User: The target is 5-hydroxyisourate hydrolase from Galeoidea.

Target sequence: MSAQRLLHIQDHLKIKKNNFPDHKMSQSPLTTHILNTAQGIPAAHVTVSVVRLEDKAWREIARGVTNSDGRCPGLLTSETFVPGIYKMKFAVDEYWQSLNLASFYPYIEVVFNISDASQKYHIALLLSPFSYSTYRGS

Starting nanobody, numbered sequentially along the chain: QVQLVESGGGLVQAEGSLRLSCLVSGDLLNALMIGWYRQAPGKQREFVARIILGVMLFYADSVRGRFTISKDNSKKTLYLQMGSLQPEDTAVYYCRLDGAEAYWGQGTQVTVSS

Predicted starting complex, target first:
């Protein structure tokens, strides 16, 4: 009885038939959210890659494309997330071109250090054609 | 845990007004992006209005000039003042909070009679 009610509610809220974060998706230790602050919308379809510094070279450990919410669910797993120096790259030129807007930035890179890989880290990118800001949420 | 509770929906005549409220737990009203969406029967959920960085207000074209989004931090409440309502505004209205994770409320029904 209660399981059927939960399924009914979940069907009504179609985006969240798993409205509880999926264990793997909600447990991603590194997440991002890109907002187009010039237009007030999430930035969908931005290619995001994550690299980690290993033996003096960058190794790609994740790649994704932002969804309609401007997020990359399940970008990393806890198994691959270790302390180190990371770089997140945002391919923003294709995004602006798809909107027929010129931008100063062909891509954006945010470099950060992870000392405690048991925590979760959220990298917000506030994006406009000629400016960006980034900050760490938790 | 995050809780979003919408209220203020109901039946209203065309050209009427309603104010929707969304009570938000904790300090989450200051999340990076907060706002309202709606879903009409048989249609996809669509954006209505949002506040970015607590101060930048954005509206869907279909509601600009008729709807006003606002918040009251002391009451931990997000509002949607809806004016000049039309039958096509009939939908379930949802508040949404976007911090590190996204959260939805359960929705409140708004029905605009002709």
């Amino acid at each position: 009885m209660s399981a059927q009610r939960l399924l009914h509610i979940q069907d009504h809220l179609k985006i969240k038939k798993n409205n509880f974060p999926d264990h793997k998706m909600s447990q991603s230790p590194l997440t991002t959210h890109i907002l187009n602050t010039a237009q007030g919308i999430p930035a969908a379809h931005v290619t995001v890659s994550v690299v980690r510094l290993e033996d003096k070279a960058w190794r790609e450990i994740a790649r994704g494309v932002t969804n309609s919410d401007g997020r990359c669910p399940g970008l990393l797993t806890s198994e691959t997330f270790v302390p180190g120096i990371y770089k997140m790259k945002f391919a923003v030129d294709e995004y602006w071109q798809s909107l027929n807007l010129a931008s100063f930035y062909p891509y954006i890179e945010v470099v950060f250090n992870i000392s405690d890989a048991s925590q979760k880290y959220h990298i917000a990118l506030l994006l406009s054609p000629f400016s960006y800001s980034t900050y760490r949420g938790s | 845990q995050v809780q979003l509770v919408e209220s203020g929906g109901g039946l209203v005549q065309a050209e009427g007004s309603l104010r929707l409220s969304c009570l938000v737990s904790g300090d989450l009203l200051n999340a990076l992006m907060i706002g309202w969406y709606r879903q009409a029967p048989g249609k996809q959920r669509e954006f209505v209005a949002r506040i970015i960085l607590g101060v930048m207000l954005f509206y869907a074209d279909s509601v600009r000039g008729r709807f006003t989004i606002s918040k009251d931090n002391s009451k931990k409440t997000l509002y949607l003042q809806m004016g000049s309502l039309q039958p096509e505004d009939t939908a379930v209205y949802y508040c949404r909070l976007d911090g590190a994770e996204a959260y939805w409320g359960q929705g409140t029904q708004v029905t605009v009679s002709s």

Model: All structures and outcomes here are computed predictions, not measurements, and real binding may differ.

User: What does R96L, in the binder's CDR3, do as a first step?

Model: R96L is expected to reduce affinity sharply. In the parent, meaning the best design so far, Arg96 forms a salt bridge with the target's Asp69, although it also lies near the target's like-charged Arg71. Leucine has no charge to offer the aspartate, and the mutant cannot be placed reliably on the target. The parent stays.

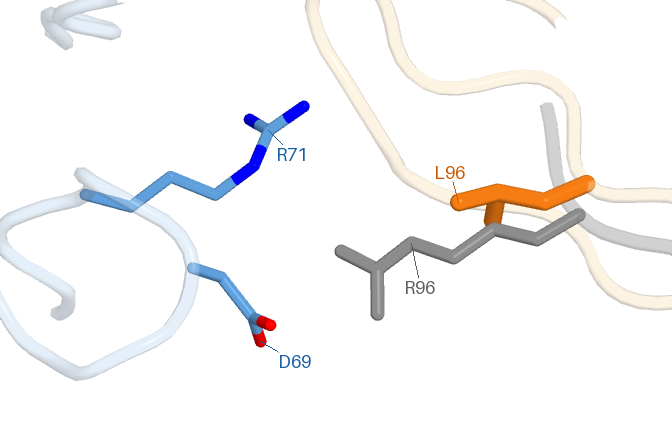
R96L is shown with the old side chain in gray, the new one in orange, and the target's Asp69 and Arg71 in blue. Each close-up shows one of several predicted models, with close polar atoms joined by dashes; the text counts only contacts that most of the models share.

User: What about R50Q, in CDR2?

Model: This mutation is predicted to diminish binding greatly, so it is dropped. The binder's Arg50 hydrogen bonds to the backbone of the target's Gly40. Glutamine can also donate hydrogen bonds, but it is shorter and neutral, and no dependable binding arrangement emerges with it.

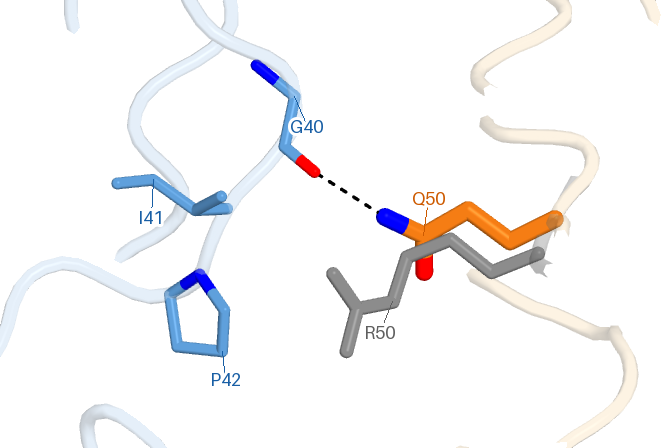
R50Q is shown beside the target's Gly40, Ile41 and Pro42.

User: How does L32I, in CDR1, compare with the parent?

Model: It is about level by the score. Leu32 rests against the target's Leu35, Leu126 and Tyr135, and isoleucine touches the same residues, though the binder shifts. Rearranging the branches of a hydrophobic side chain seems to add nothing here, so the parent keeps leucine.

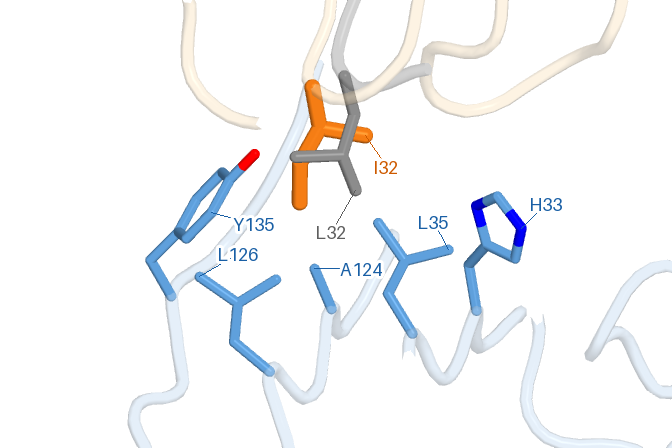
L32I appears among the target's His33, Leu35, Ala124, Leu126 and Tyr135.

User: And G99W, in CDR3?

Model: G99W is expected to leave affinity about unchanged and is not adopted. Gly99 hydrogen bonds through its backbone to the target's Arg71, and tryptophan preserves that bond. The binder moves and its Glu101 now meets the target's Ser26, but the large ring itself gains no clear packing partner.

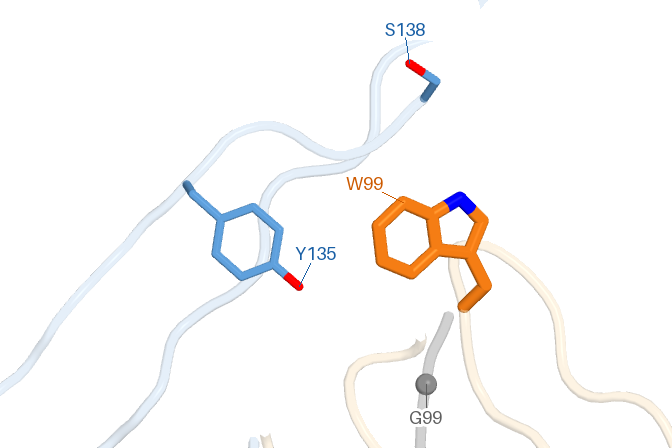
G99W is drawn with the target's Tyr135 and Ser138.

User: What happens with R50K, in CDR2?

Model: It is far inferior by the score, and Arg50 stays. The parent's hydrogen bond to the target's Gly40 backbone gives way to an uncertain placement of the whole binder. Since lysine is also positive, charge alone appears insufficient. The reach or flat shape of arginine's guanidinium group may be what counts.

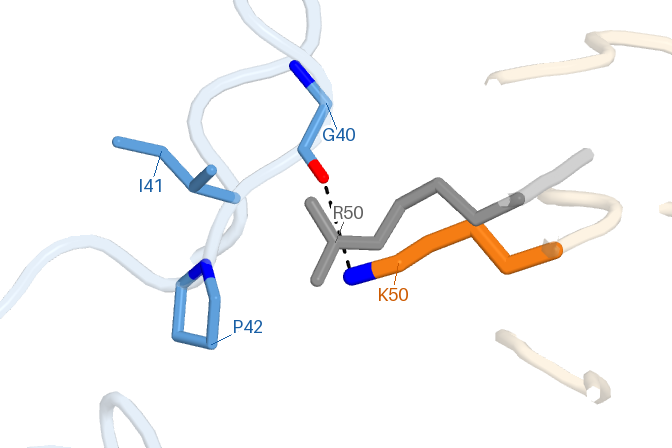
R50K is seen near the target's Gly40, Ile41 and Pro42.

User: How does R96H fare in CDR3?

Model: R96H is expected to hurt badly and is discarded. Histidine is shorter than arginine and mostly uncharged at neutral pH, so it probably cannot replace the salt bridge to the target's Asp69. The modelled complex is too uncertain to assign it any contacts.

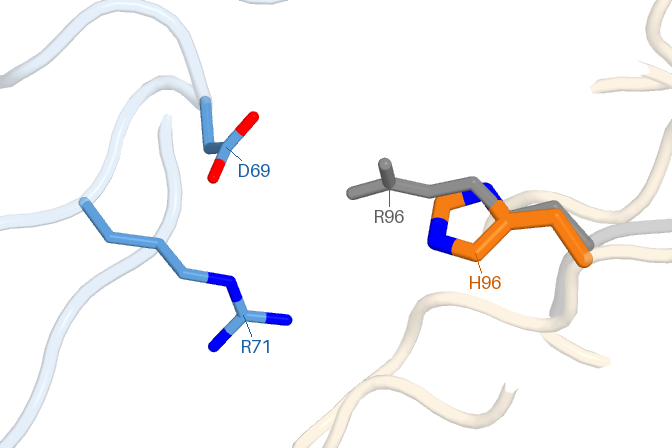
R96H is shown with the target's Asp69 and Arg71.

User: What does R50F do in CDR2?

Model: A large reduction in affinity is expected, so the parent is retained. Phenylalanine supplies bulk, but its ring has no donor to reproduce arginine's hydrogen bond to the target's Gly40 backbone. The prediction finds no convincing way to seat this mutant.

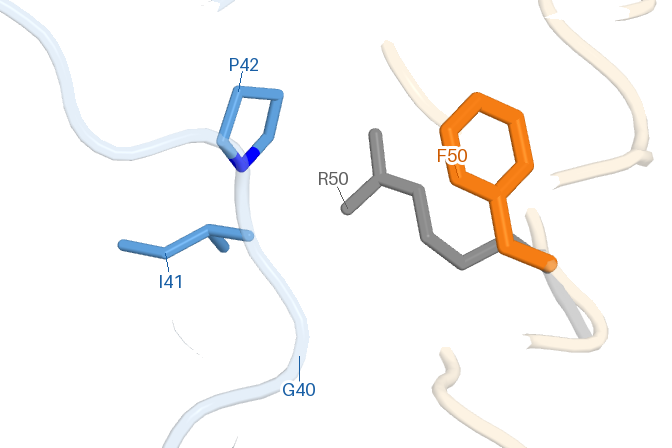
The R50F variant is laid onto the parent's pose, beside the target's Gly40, Ile41 and Pro42.

User: And A102G, in CDR3?

Model: A102G is predicted to diminish binding severely and is not kept. Ala102 only grazes the target's Arg71, yet with glycine the binder has no well-defined placement. The contacts do not explain so large an effect. One possibility is that glycine's flexibility unsettles the loop.

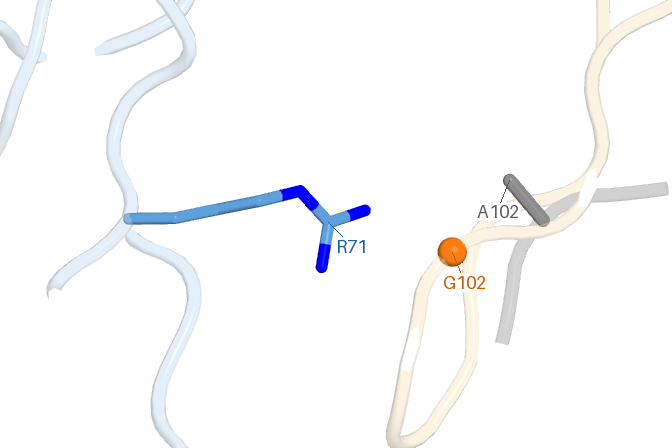
A102G is drawn next to the target's Arg71.

User: What is the effect of F58S, in CDR2?

Model: It is expected to hurt, and Phe58 remains. The phenyl ring lies against the target's Gln39 and Gly40, whereas the small serine just brushes Gly40. The binder also shifts, and its Leu32 loses contact with the target's Leu126. The ring's broad surface may therefore help position the rest of the interface.

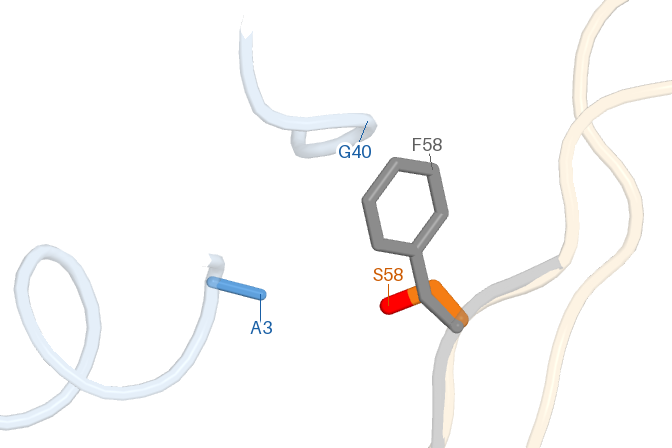
F58S is shown with the old binder laid onto the new pose, along with the target's Ala3 and Gly40.

User: How about M33I, in CDR1?

Model: M33I is inferior by the score and is set aside. Both side chains contact the target's Leu35, but with isoleucine the binder sits differently. Its Leu32 leaves the target's Leu35, its Met56 leaves the target's Thr37, and its Asp98 approaches the target's similarly charged Asp69. Unbranched, flexible methionine may fit here without displacing its neighbors.

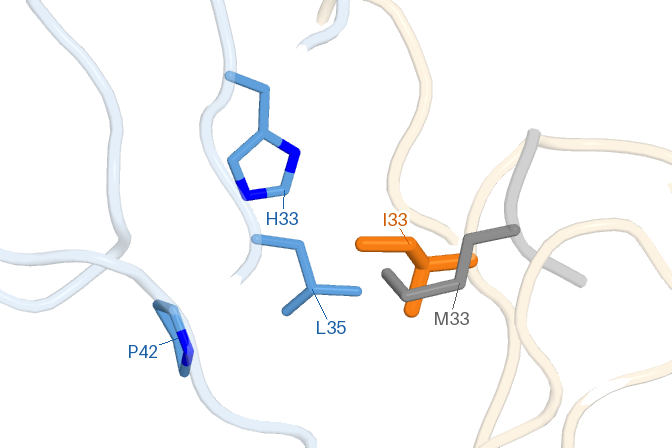
M33I appears with the target's His33, Leu35 and Pro42.

User: What comes of R96K, in CDR3?

Model: It is expected to reduce affinity, though less than leucine or histidine at this position. Lysine keeps the salt bridge to the target's Asp69 and avoids the close approach to the target's Arg71, but the binder shifts. Together these variants suggest that positive charge matters and that arginine's geometry adds something further. Arg96 stays.

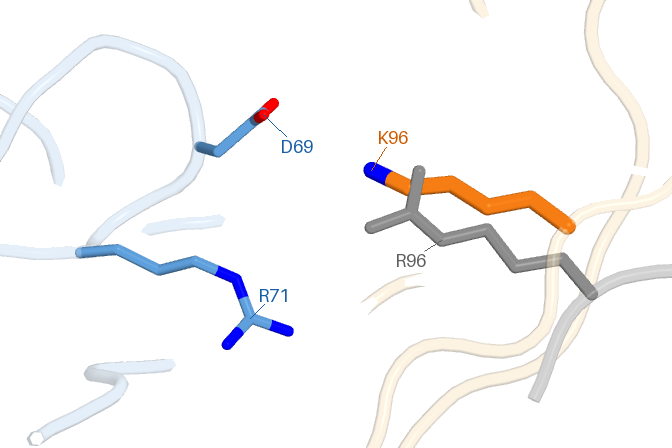
R96K is seen beside the target's Asp69 and Arg71.

User: And F58D, in CDR2?

Model: F58D is far inferior by the score, so the parent stands. The ring that covers the target's Gln39 and Gly40 is gone, and no trustworthy complex is predicted. Aspartate fares worse than serine, perhaps because it adds the cost of burying a charge to the loss of packing.

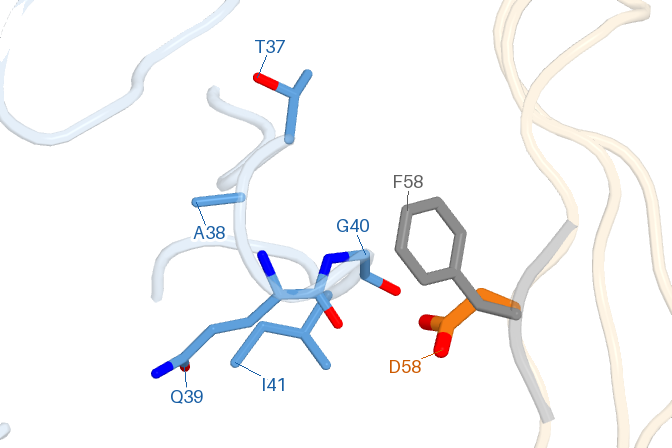
The F58D variant is laid onto the parent's pose, with the target's stretch from Thr37 to Ile41.

User: What does R50H do in CDR2?

Model: It is predicted to diminish binding greatly and is dropped. Like glutamine, lysine and phenylalanine, histidine leaves the binder's position unresolved. Polarity, charge and aromatic bulk each fall short, which suggests that the bond to the target's Gly40 backbone depends on arginine's particular length and arrangement of donors.

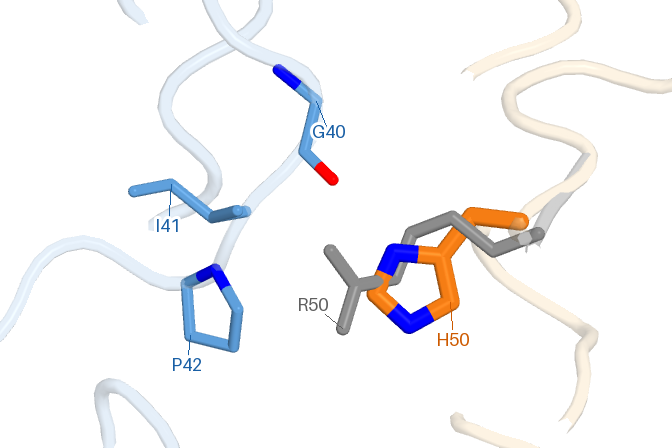
R50H is drawn with the target's Gly40, Ile41 and Pro42.

User: How does L32E fare in CDR1?

Model: L32E is expected to enhance affinity greatly, and this mutant becomes the parent. Leucine makes hydrophobic contacts with the target's Leu35, Leu126 and Tyr135. With glutamate, the binder shifts and the side chain hydrogen bonds to the target's His33 and His122. A carboxylate is a good acceptor for histidine's ring NH, so it probably satisfies polar groups that neither leucine nor isoleucine can engage. A site that looks greasy can still reward a polar side chain.

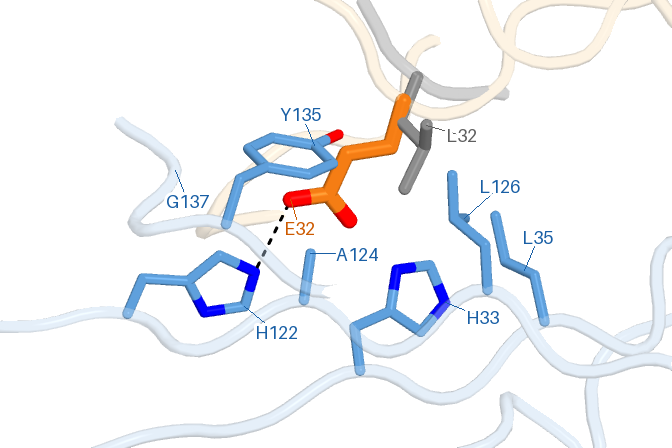
L32E is shown among target residues including His33, Leu35, His122, Leu126 and Tyr135.

User: What does L53R, in CDR2, do to this parent?

Model: It is superior by the score and is carried forward with L32E. In the parent, Leu53 lies against the target's Leu126 and Tyr135, and arginine keeps those partners as the binder shifts. The contacts alone do not account for the gain. Arginine's long stem may preserve the packing while its charged tip stays in water.

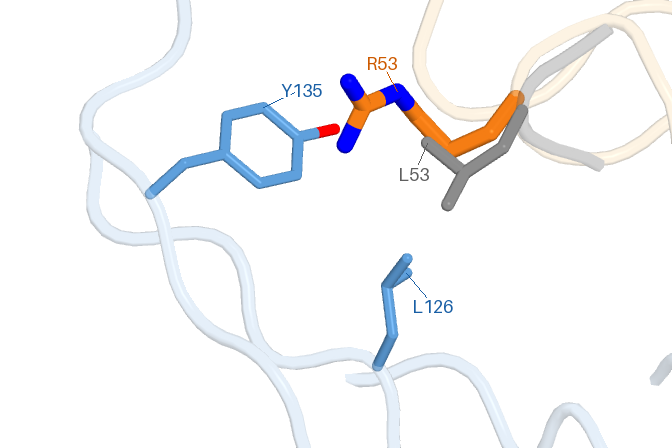
L53R is shown with the old binder laid onto the new pose, beside the target's Leu126 and Tyr135.

User: What about G99M, in CDR3?

Model: G99M is predicted to boost binding, and it joins L32E and L53R in the parent. The backbone hydrogen bond to the target's Arg71 persists, and methionine adds packing against the target's Ser138. Its flexible side chain seems to reach a surface that glycine leaves unused.

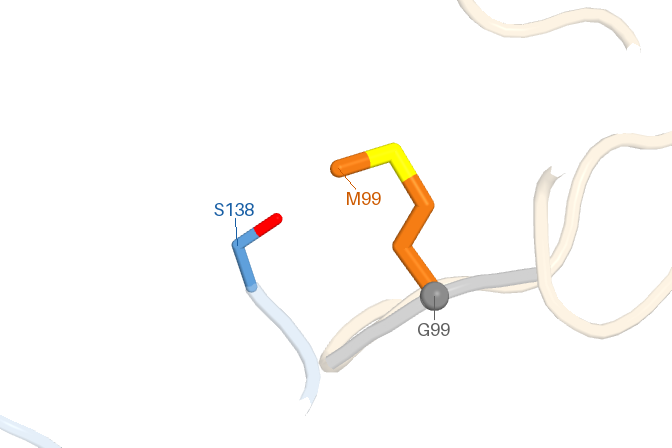
G99M is drawn next to the target's Ser138.

User: And M99F, at the same position?

Model: This step is expected to hurt badly, so Met99 stays. Phenylalanine retains the backbone bond to the target's Arg71 but loses the packing against Ser138. The binder shifts, and its Ala100 loses a backbone-to-backbone hydrogen bond with that same serine. A rigid ring may be unable to follow methionine's path. Tryptophan is neutral in the starting design, but there it replaces glycine and has no side-chain packing to lose.

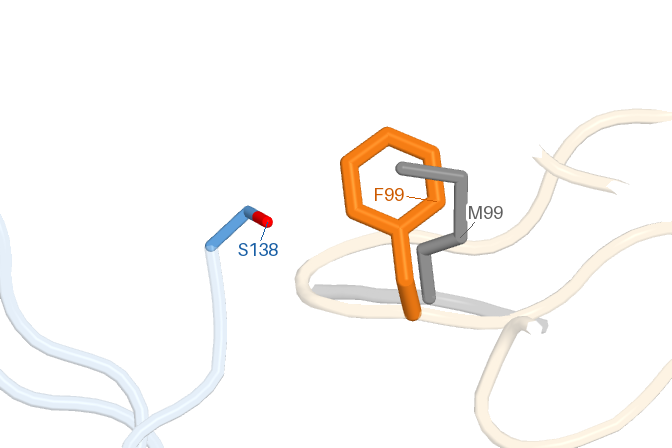
M99F is seen with the target's Ser138.

User: Which design is best overall?

Model: The nanobody carrying L32E, L53R and G99M is far superior to the start by the score, and its interface is predicted with confidence.

Final sequence: QVQLVESGGGLVQAEGSLRLSCLVSGDLLNAEMIGWYRQAPGKQREFVARIIRGVMLFYADSVRGRFTISKDNSKKTLYLQMGSLQPEDTAVYYCRLDMAEAYWGQGTQVTVSS

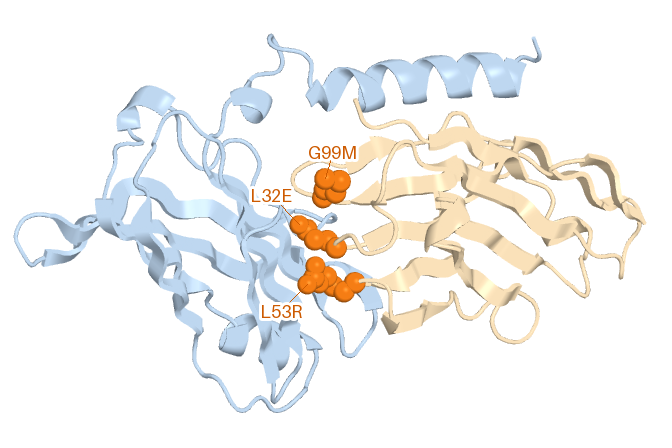
The whole final complex has the target in pale blue and the binder in pale orange, with the side chains from L32E, L53R and G99M as orange spheres.

User: What does this target want from a binder?

Model: The predictions favor well-placed polar groups supported by packing. On the binder, that means glutamate at 32 for the target's His33 and His122, arginine at 50 for its Gly40 backbone, and arginine at 96 for its Asp69. The binder's Asp98 also forms a salt bridge with the target's Arg71, though no step tests it.

For packing, they favor flexible methionines at 33 and 99, against the target's Leu35 and Ser138 respectively, a phenyl ring at 58 over its Gln39 and Gly40, and arginine at 53 along its Leu126 and Tyr135.

They disfavor replacing the binder's Arg50 or Arg96, even with lysine, as well as a small polar or acidic residue at 58, branched isoleucine at 33, phenylalanine at 99 and glycine at 102.